# Fitting a minibinder to a fibronectin type III domain protein

A phenylalanine sits at the middle of this target site, with strands on one side and a proline-rich tail on the other. The target is a fibronectin type III domain-containing protein from an unclassified Bacteroidota organism, and the binder is a helical minibinder of 77 residues.

Target sequence: MSRFSLLRLTATLSLVTLLFFGASACDSSGNDEDTTPPSAPSALAGASEDGTVALEWSAPSDGDLDGYRVYRSTSSFSDAGAATRASGDGLVSGESYSDDEASNGTTYYYRVAAVDEAGNESDLSGEIQKTPFPDPPNNP

Starting binder: QFFKNFAKEMREYISKYSKNRRLLYRIIRRYLKKDGIKSSKIREIFDWFVSNKDIVLSDDDELFFEFMEKFKKWLQQ

Computed backbone of the complex, before any changes:
Amino acid sequence: MSRFSLLRLTATLSLVTLLFFGASACDSSGNDEDTTPPSAPSALAGASEDGTVALEWSAPSDGDLDGYRVYRSTSSFSDAGAATRASGDGLVSGESYSDDEASNGTTYYYRVAAVDEAGNESDLSGEIQKTPFPDPPNNP
Amino acid sequence: QFFKNFAKEMREYISKYSKNRRLLYRIIRRYLKKDGIKSSKIREIFDWFVSNKDIVLSDDDELFFEFMEKFKKWLQQ
């Protein structure tokens, strides 16, 4: 028995052990964190303001959110594809958003989705309906 | 209380008389004077409510509540 044969036998045993543990690690590392979307935001509420709808919501209990997307339409909607992303290309980093692009007298429907650090988007929040209107005249 | 009664009355007047602006103004002006609203504010109140009549007459109770809260804040300035 040469020392060369003992060294190769030890290396082979380590490789087999790594393959068994590697398979277990792949199974435990892969499927829950990277592919599972966060929970939907809750308690979406809004205030109708002059040319503006001010929104706020409660964060889901999930950790490690990257931010939120705010969806808007002039019709009630269930899916993000039926709406415009009022928040634009970026994410909203807090639990509030001011839609300053709203037209007074137009009724808008809003829903919000959470986005995690892996880029998974939640289901949409409940819908709210808001109609911005002008402030009263104020003549100093 | 005044603001709840005022909200109800304005809604009724605007609903009933929206097509006769002159008559509507006389009705609203008499109501506002009776409740001690300053004459300098009466035209502004009328114009603001009539210009937003679609909100005042809407079935969206939360929207109408927001509208009335903004009016209340403005009136108390």
């Amino acid at each position: 028995m040469s020392r060369f044969s003992l060294l190769r036998l030890t290396a082979t045993l380590s490789l087999v052990t790594l393959l068994f543990f590697g398979a277990s690690a792949c199974d435990s590392s892969g499927n829950d964190e990277d592919t599972t979307p966060p929970s939907a935001p809750s308690a979406l509420a809004g205030a109708s303001e002059d040319g503006t709808v001010a929104l706020e919501w409660s964060a889901p209990s999930d950790g490690d959110l990257d931010g939120y997307r705010v969806y808007r339409s002039t019709s009630s909607f269930s899916d993000a594809g039926a709406a415009t992303r009022a928040s634009g290309d970026g994410l909203v980093s807090g639990e509030s958003y001011s839609d300053d692009e709203a037209s007074n007298g137009t009724t808008y429907y809003y829903r919000v989705a959470a986005v995690d650090e892996a880029g998974n988007e939640s289901d949409l929040s409940g819908e709210i309906q808001k109609t911005p209107f002008p402030d009263p005249p104020n003549n100093p | 209380q005044f603001f709840k009664n005022f909200a109800k009355e304005m809604r009724e007047y605007i609903s009933k008389y929206s097509k006769n602006r002159r008559l509507l103004y006389r009705i609203i002006r008499r109501y506002l004077k009776k409740d001690g609203i300053k004459s300098s504010k009466i035209r502004e109140i009328f114009d603001w409510f009539v210009s937003n009549k679609d909100i005042v007459l809407s079935d969206d109770d939360e929207l109408f509540f927001e509208f009335m809260e903004k009016f209340k804040k403005w009136l108390q300035q």

That phenylalanine is F133. Residues numbered above 100 belong to the target, and lower numbers belong to the binder unless marked otherwise. All structures and effects here come from comparing computed models, and none is measured. Each round edits the baseline, the best design so far, and is judged against it.

## Helix 4 and the surface around F133

Q: In helix 4, L63 rests against T131 and F133, and F67 also lies on F133. What do L63→F and F67→Y do in round 1?

A: Predicted affinity decreases sharply, and the model cannot place the binder reliably. Both side chains grow, which may crowd F133, though their effects cannot be separated. The starting design remains the baseline.

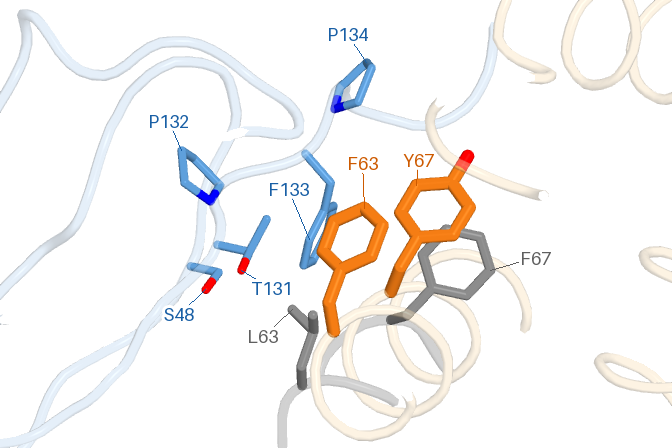
L63→F and F67→Y near the target's T131 and F133, with old side chains in gray, new ones in orange and target residues in blue. Throughout, dashed lines are the polar contacts of just the one model drawn; a bond that most other predictions lack is treated as absent in the text.

Q: E62, also in helix 4, forms a salt bridge with K130. How does E62→D fare in round 2?

A: Predicted affinity hardly moves, and the baseline stands. The shorter aspartate makes no lasting contact with the target, so the direct bridge seems dispensable, at least while the negative charge remains.

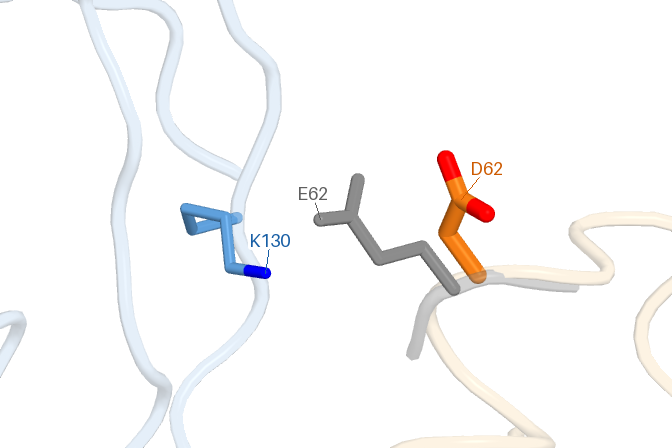
E62→D beside the target's K130.

Q: Round 3 pairs E44→L with K70→R. E44, in helix 3, grazes P137 and N139, while K70, in helix 4, lies on F133 and P136 and forms a salt bridge with D135. What follows?

A: A large increase in predicted affinity makes this the new baseline. L44 sits against P137 and P140, a nonpolar side chain on nonpolar rings. R70 keeps the lysine's partners, reaches the target's E49, and hydrogen-bonds to the backbone of the target's S48 and F133. Arginine's broad, donor-rich tip plausibly suits this spot, but either edit could supply the gain.

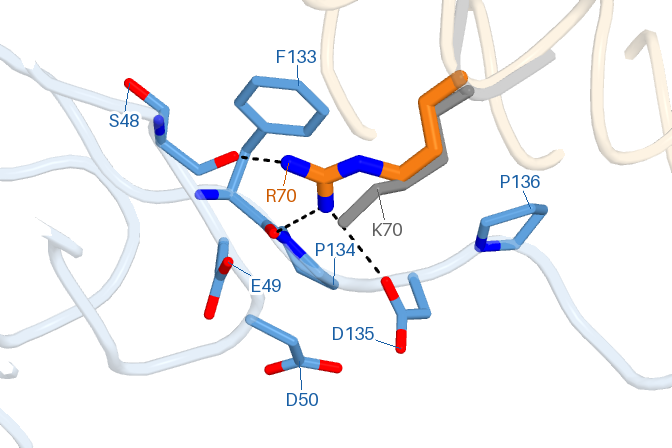
K70→R among the target's S48, E49, F133, D135 and P136.

Q: I55, in helix 3, leans on F133. E66, in helix 4, touches F133, forms a salt bridge with K130, and hydrogen-bonds to the side chain and backbone of the target's S48. What comes of I55→T with E66→F in round 4?

A: Predicted affinity decreases steeply, with no dependable binding arrangement, so both edits are dropped. Threonine offers less nonpolar surface, and phenylalanine cannot make glutamate's polar bonds. Either loss could matter.

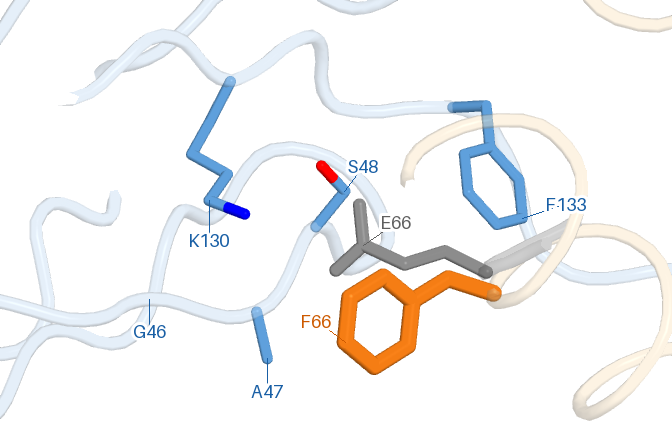
E66→F near the target's S48, K130 and F133.

## The rim of the interface and the target's strands

Q: Round 5 combines N52→R in helix 3 with L75→D in helix 4. N52 only brushes F133 and P134, and L75 is at the fringe of N139. What is the effect?

A: The pair is rejected after a large decrease in predicted affinity, and the binder's position becomes uncertain. Such light contacts do not explain this, although a new charge at either spot might disturb the interface or the binder's fold.

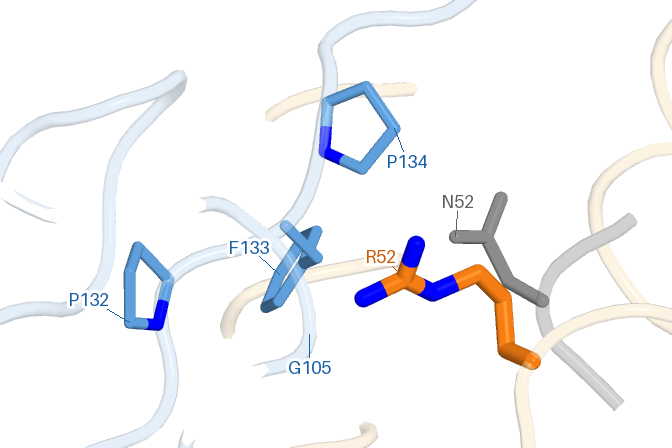
N52→R near the target's G105, F133 and P134.

Q: K41, in helix 3, skims N139, and E66 bonds to the target's S48 and K130. What happens with K41→R and E66→K in round 6?

A: Predicted affinity decreases greatly, and neither edit is kept. R41 finds no regular partner, and K66 retains only F133. Elsewhere, E62 loses its bridge to K130, W48 leaves F133 and moves its backbone hydrogen bond from P134 to D135, N52 settles on P134, and I55 meets G105. Repulsion between K66 and K130 is a likely cause, though it is not tested alone.

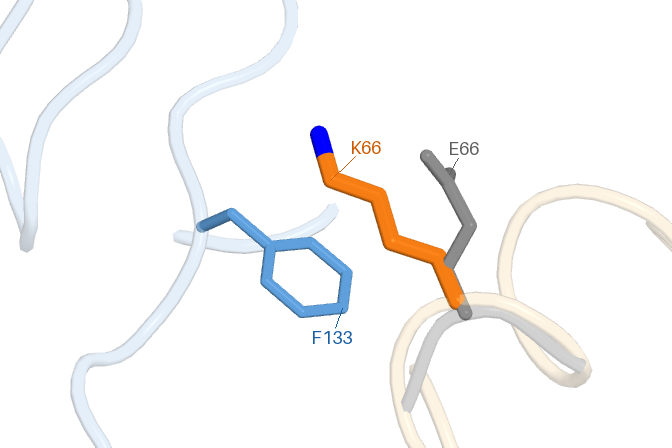
E66→K beside the target's F133, with the old binder laid onto the new pose.

Q: D47, in helix 3, has no persistent target contact, while E62 pairs with K130. Where do D47→Y and E62→D lead in round 7?

A: They leave predicted affinity about level and are not carried forward. Y47 lies against P137, and D62 again gives up the salt bridge. Since E62→D is neutral in round 2, the added ring contact probably contributes little.

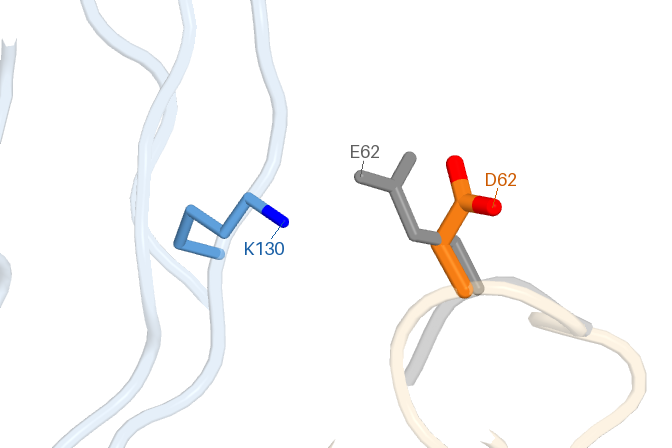
E62→D next to the target's K130.

Q: Round 8 changes only the glutamate that links the target's S48, K130 and F133. What does E66→P do?

A: Predicted affinity decreases drastically, and no trustworthy complex emerges, so E66 stays. Proline can distort a helix, and like phenylalanine and lysine it lacks the carboxylate that S48 and K130 of the target appear to favor.

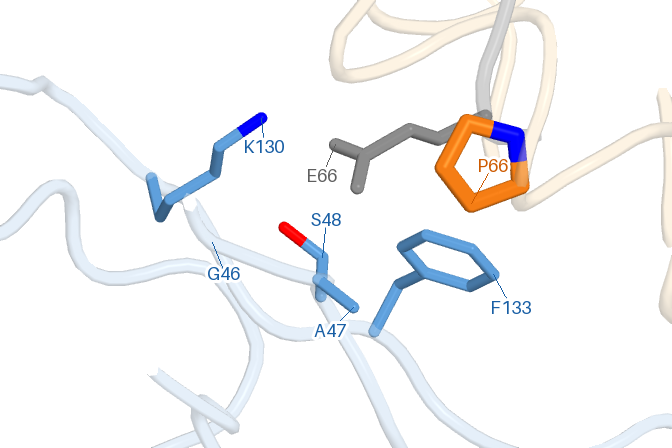
E66→P near the target's S48, K130 and F133.

Q: L75 has only a glancing contact with N139. How does L75→G turn out in round 9?

A: Predicted affinity is essentially unchanged, as is the baseline. G75 has no stable target contact. W48 shifts its packing from D135 and P136 to P134, N52 gains P134, I55 gains G105, and R70 loses its backbone bond to F133. The leucine itself seems to add little.

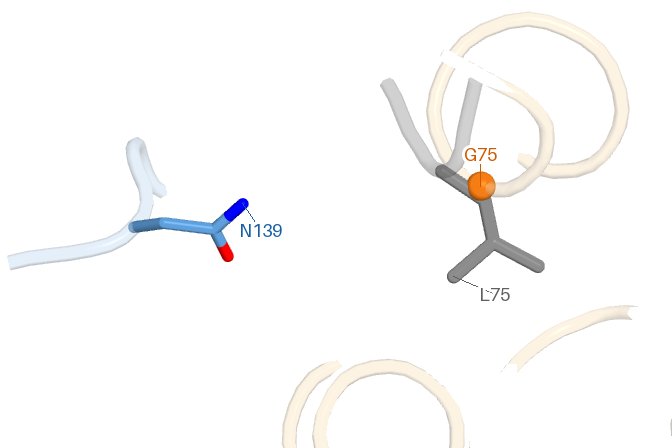
L75→G near the target's N139.

Q: Round 10 makes K41→A, at the edge of N139, and L63→I, against T131 and F133. What is the result?

A: Predicted affinity decreases, and both edits are set aside. A41 makes no consistent contact, while I63 keeps the leucine's partners, so the contacts say little about why. Isoleucine branches closer to the backbone and may fit less well, but losing the lysine could also count.

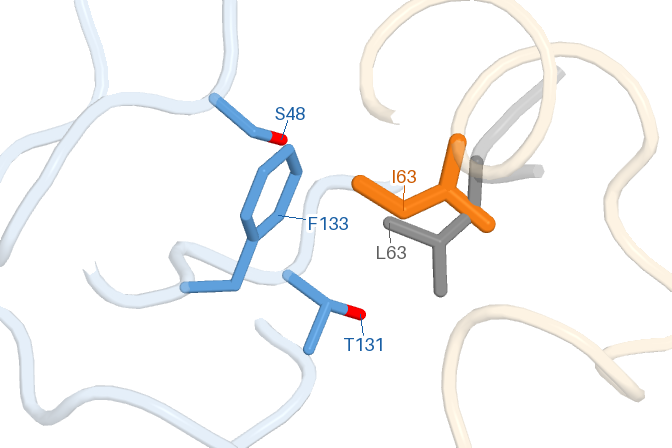
L63→I beside the target's S48, T131 and F133.

## The aromatic side chains and their neighbors

Q: W48, in helix 3, covers F133, D135, P136 and P137 and hydrogen-bonds to the P134 backbone. F65, in helix 4, has no regular target contact. What do W48→Y and F65→R bring in round 11?

A: Predicted affinity increases, and both edits join the baseline. Y48 keeps the P134 bond and lies on D135 and P136, but no longer on F133 or P137. R65 stays clear of the target. Tyrosine evidently can supply both ring and hydrogen-bond donor here, but the contacts do not show which edit helps.

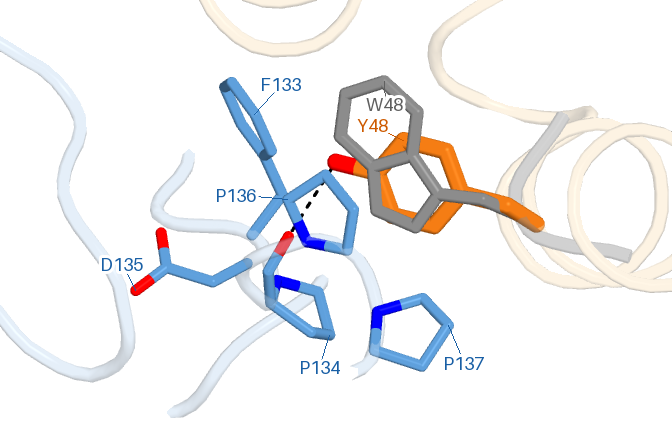
W48→Y along the target's F133, P134, D135, P136 and P137.

Q: E62 still forms its salt bridge with K130. What does round 12 show for E62→A?

A: The edit decreases predicted affinity and is discarded. A62 has no lasting partner, and Q77 loses a hydrogen bond to N139. Aspartate also gives up the bridge yet costs nothing evident, so negative charge near K130 may matter more than direct pairing.

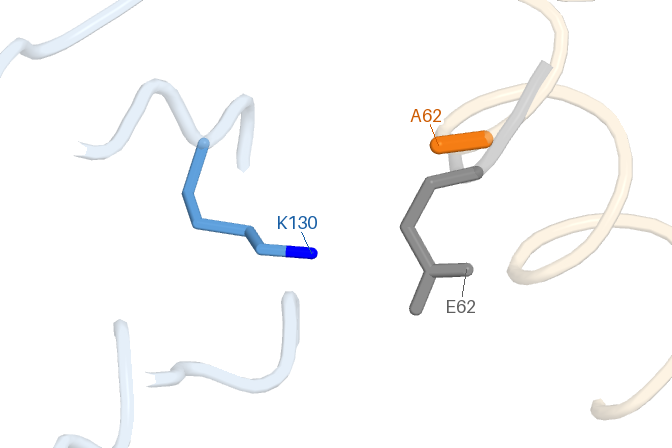
E62→A beside the target's K130.

Q: F71, in helix 4, makes no sustained contact with the target. What effect does F71→V have in round 13?

A: An increase in predicted affinity brings V71 into the baseline. It does not engage the target either, but W74 gains packing on P137 and loses it on N139, while R70 lets go of the target's E49. The benefit is probably indirect, with the smaller side chain letting its neighbors settle differently.

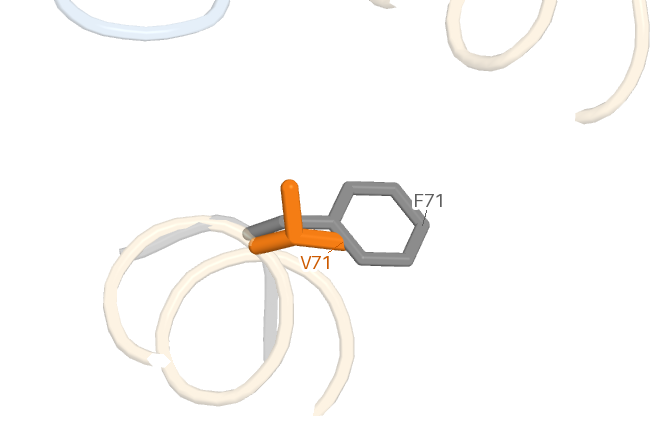
F71→V, with no target residue close enough to be drawn.

Q: F67 lies on F133. W74, also in helix 4, spans P136, P137 and P140 and hydrogen-bonds to the P137 backbone. How do F67→Q and W74→E fare in round 14?

A: Predicted affinity decreases heavily, the model finds no convincing placement, and the baseline holds. Both edits replace an aromatic ring with a polar group against a largely nonpolar surface, so either may be responsible.

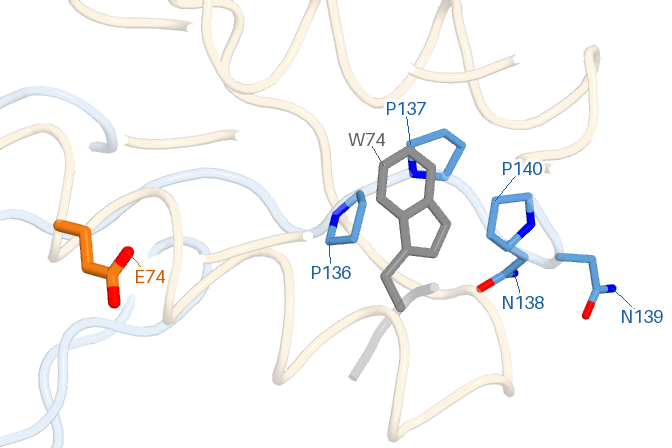
W74→E near the target's P136, P137 and P140, with the variant laid onto the earlier design's pose.

Q: Round 15 edits the phenylalanine facing F133 by itself. What comes of F67→M?

A: The decrease in predicted affinity is large, so F67 stays. M67 still touches F133, which suggests that a nonpolar contact is not enough. The flat, rigid ring probably matters, and the tyrosine and glutamine variants, each with a second edit, also fare poorly.

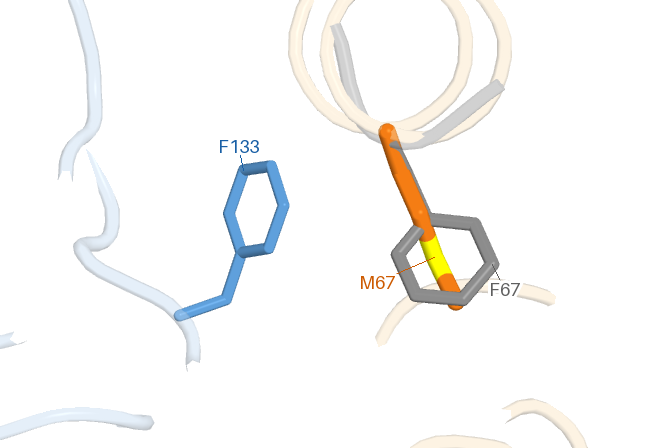
F67→M against the target's F133.

## D135 and the proline-rich tail

Q: Y48 bonds to the P134 backbone and lies on D135 and P136. R70 pairs with D135, rests on F133 and P136, and bonds to the backbone of the target's S48 and F133. What do Y48→H and R70→D do in round 16?

A: Predicted affinity decreases sharply, leaving the docking uncertain and the baseline intact. Aspartate would face the like charge of D135, and histidine may be too short to replace tyrosine. Their shares of the loss are unknown.

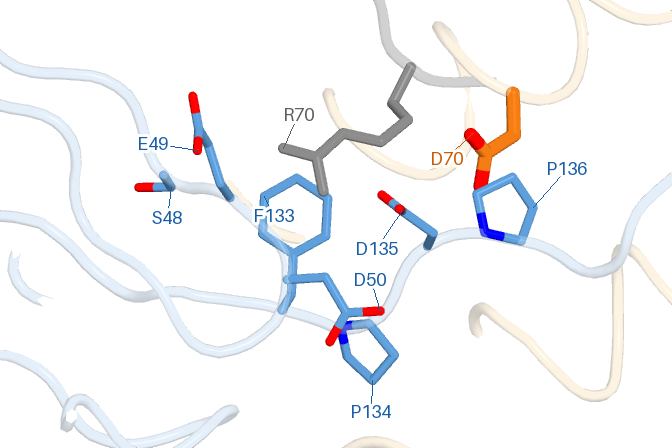
R70→D near the target's S48, F133 and D135, with the variant laid onto the earlier design's pose.

Q: In round 17, the tyrosine on P134, D135 and P136 is the only residue changed. What follows from Y48→E?

A: Y48 is retained, because predicted affinity decreases greatly and no reliable complex forms in the model. Glutamate has no ring to lay on proline, normally cannot donate a hydrogen bond to a backbone carbonyl, and probably repels D135.

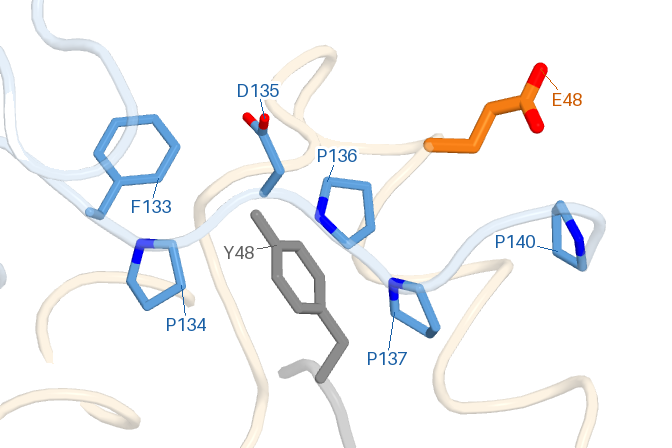
Y48→E near the target's P134, D135 and P136, with the variant laid onto the earlier design's pose.

Q: L44 sits against P137 and P140. How does L44→K compare in round 18?

A: Predicted affinity stays about the same, and the baseline keeps leucine. K44 holds on to P140 and trades P137 for a hydrogen bond to the N139 backbone. Lysine's long carbon chain and donor tip seem to make an even exchange.

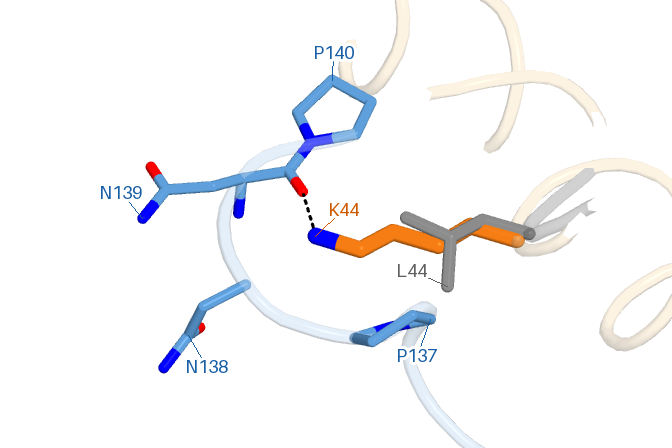
L44→K beside the target's P137, N139 and P140.

## The whole interface

The best design comes from round 13 and carries E44→L, W48→Y, F65→R, K70→R and F71→V. Its predicted affinity is far above that of the start, and its interface is modelled with confidence.

Final binder: QFFKNFAKEMREYISKYSKNRRLLYRIIRRYLKKDGIKSSKIRLIFDYFVSNKDIVLSDDDELFREFMERVKKWLQQ

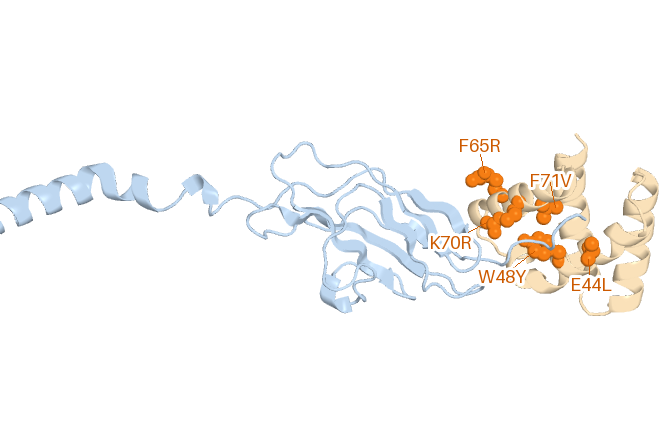
The final complex, with the target in pale blue, the binder in pale orange and side chains that differ from the start as orange spheres.

Around the target's F133, the predictions favor a nonpolar cluster of I55, L63 and F67, with the clearest evidence for phenylalanine at 67. Toward the strands, they favor glutamate at 66 to bond with the target's S48 and K130, and an acidic residue at 62. At 70 they favor a positive side chain facing D135, with arginine also reaching the target's backbone.

Along the prolines, the favored side chains are rings that also donate a backbone hydrogen bond: tyrosine or tryptophan at 48, and tryptophan at 74, though that position is never edited alone. Position 44 accepts leucine or lysine, and valine is preferred over phenylalanine at 71, away from the target.

The predictions argue against acidic residues near D135, losing the carboxylate at 62 or 66, proline at 66, and reshaping the side chains that surround F133.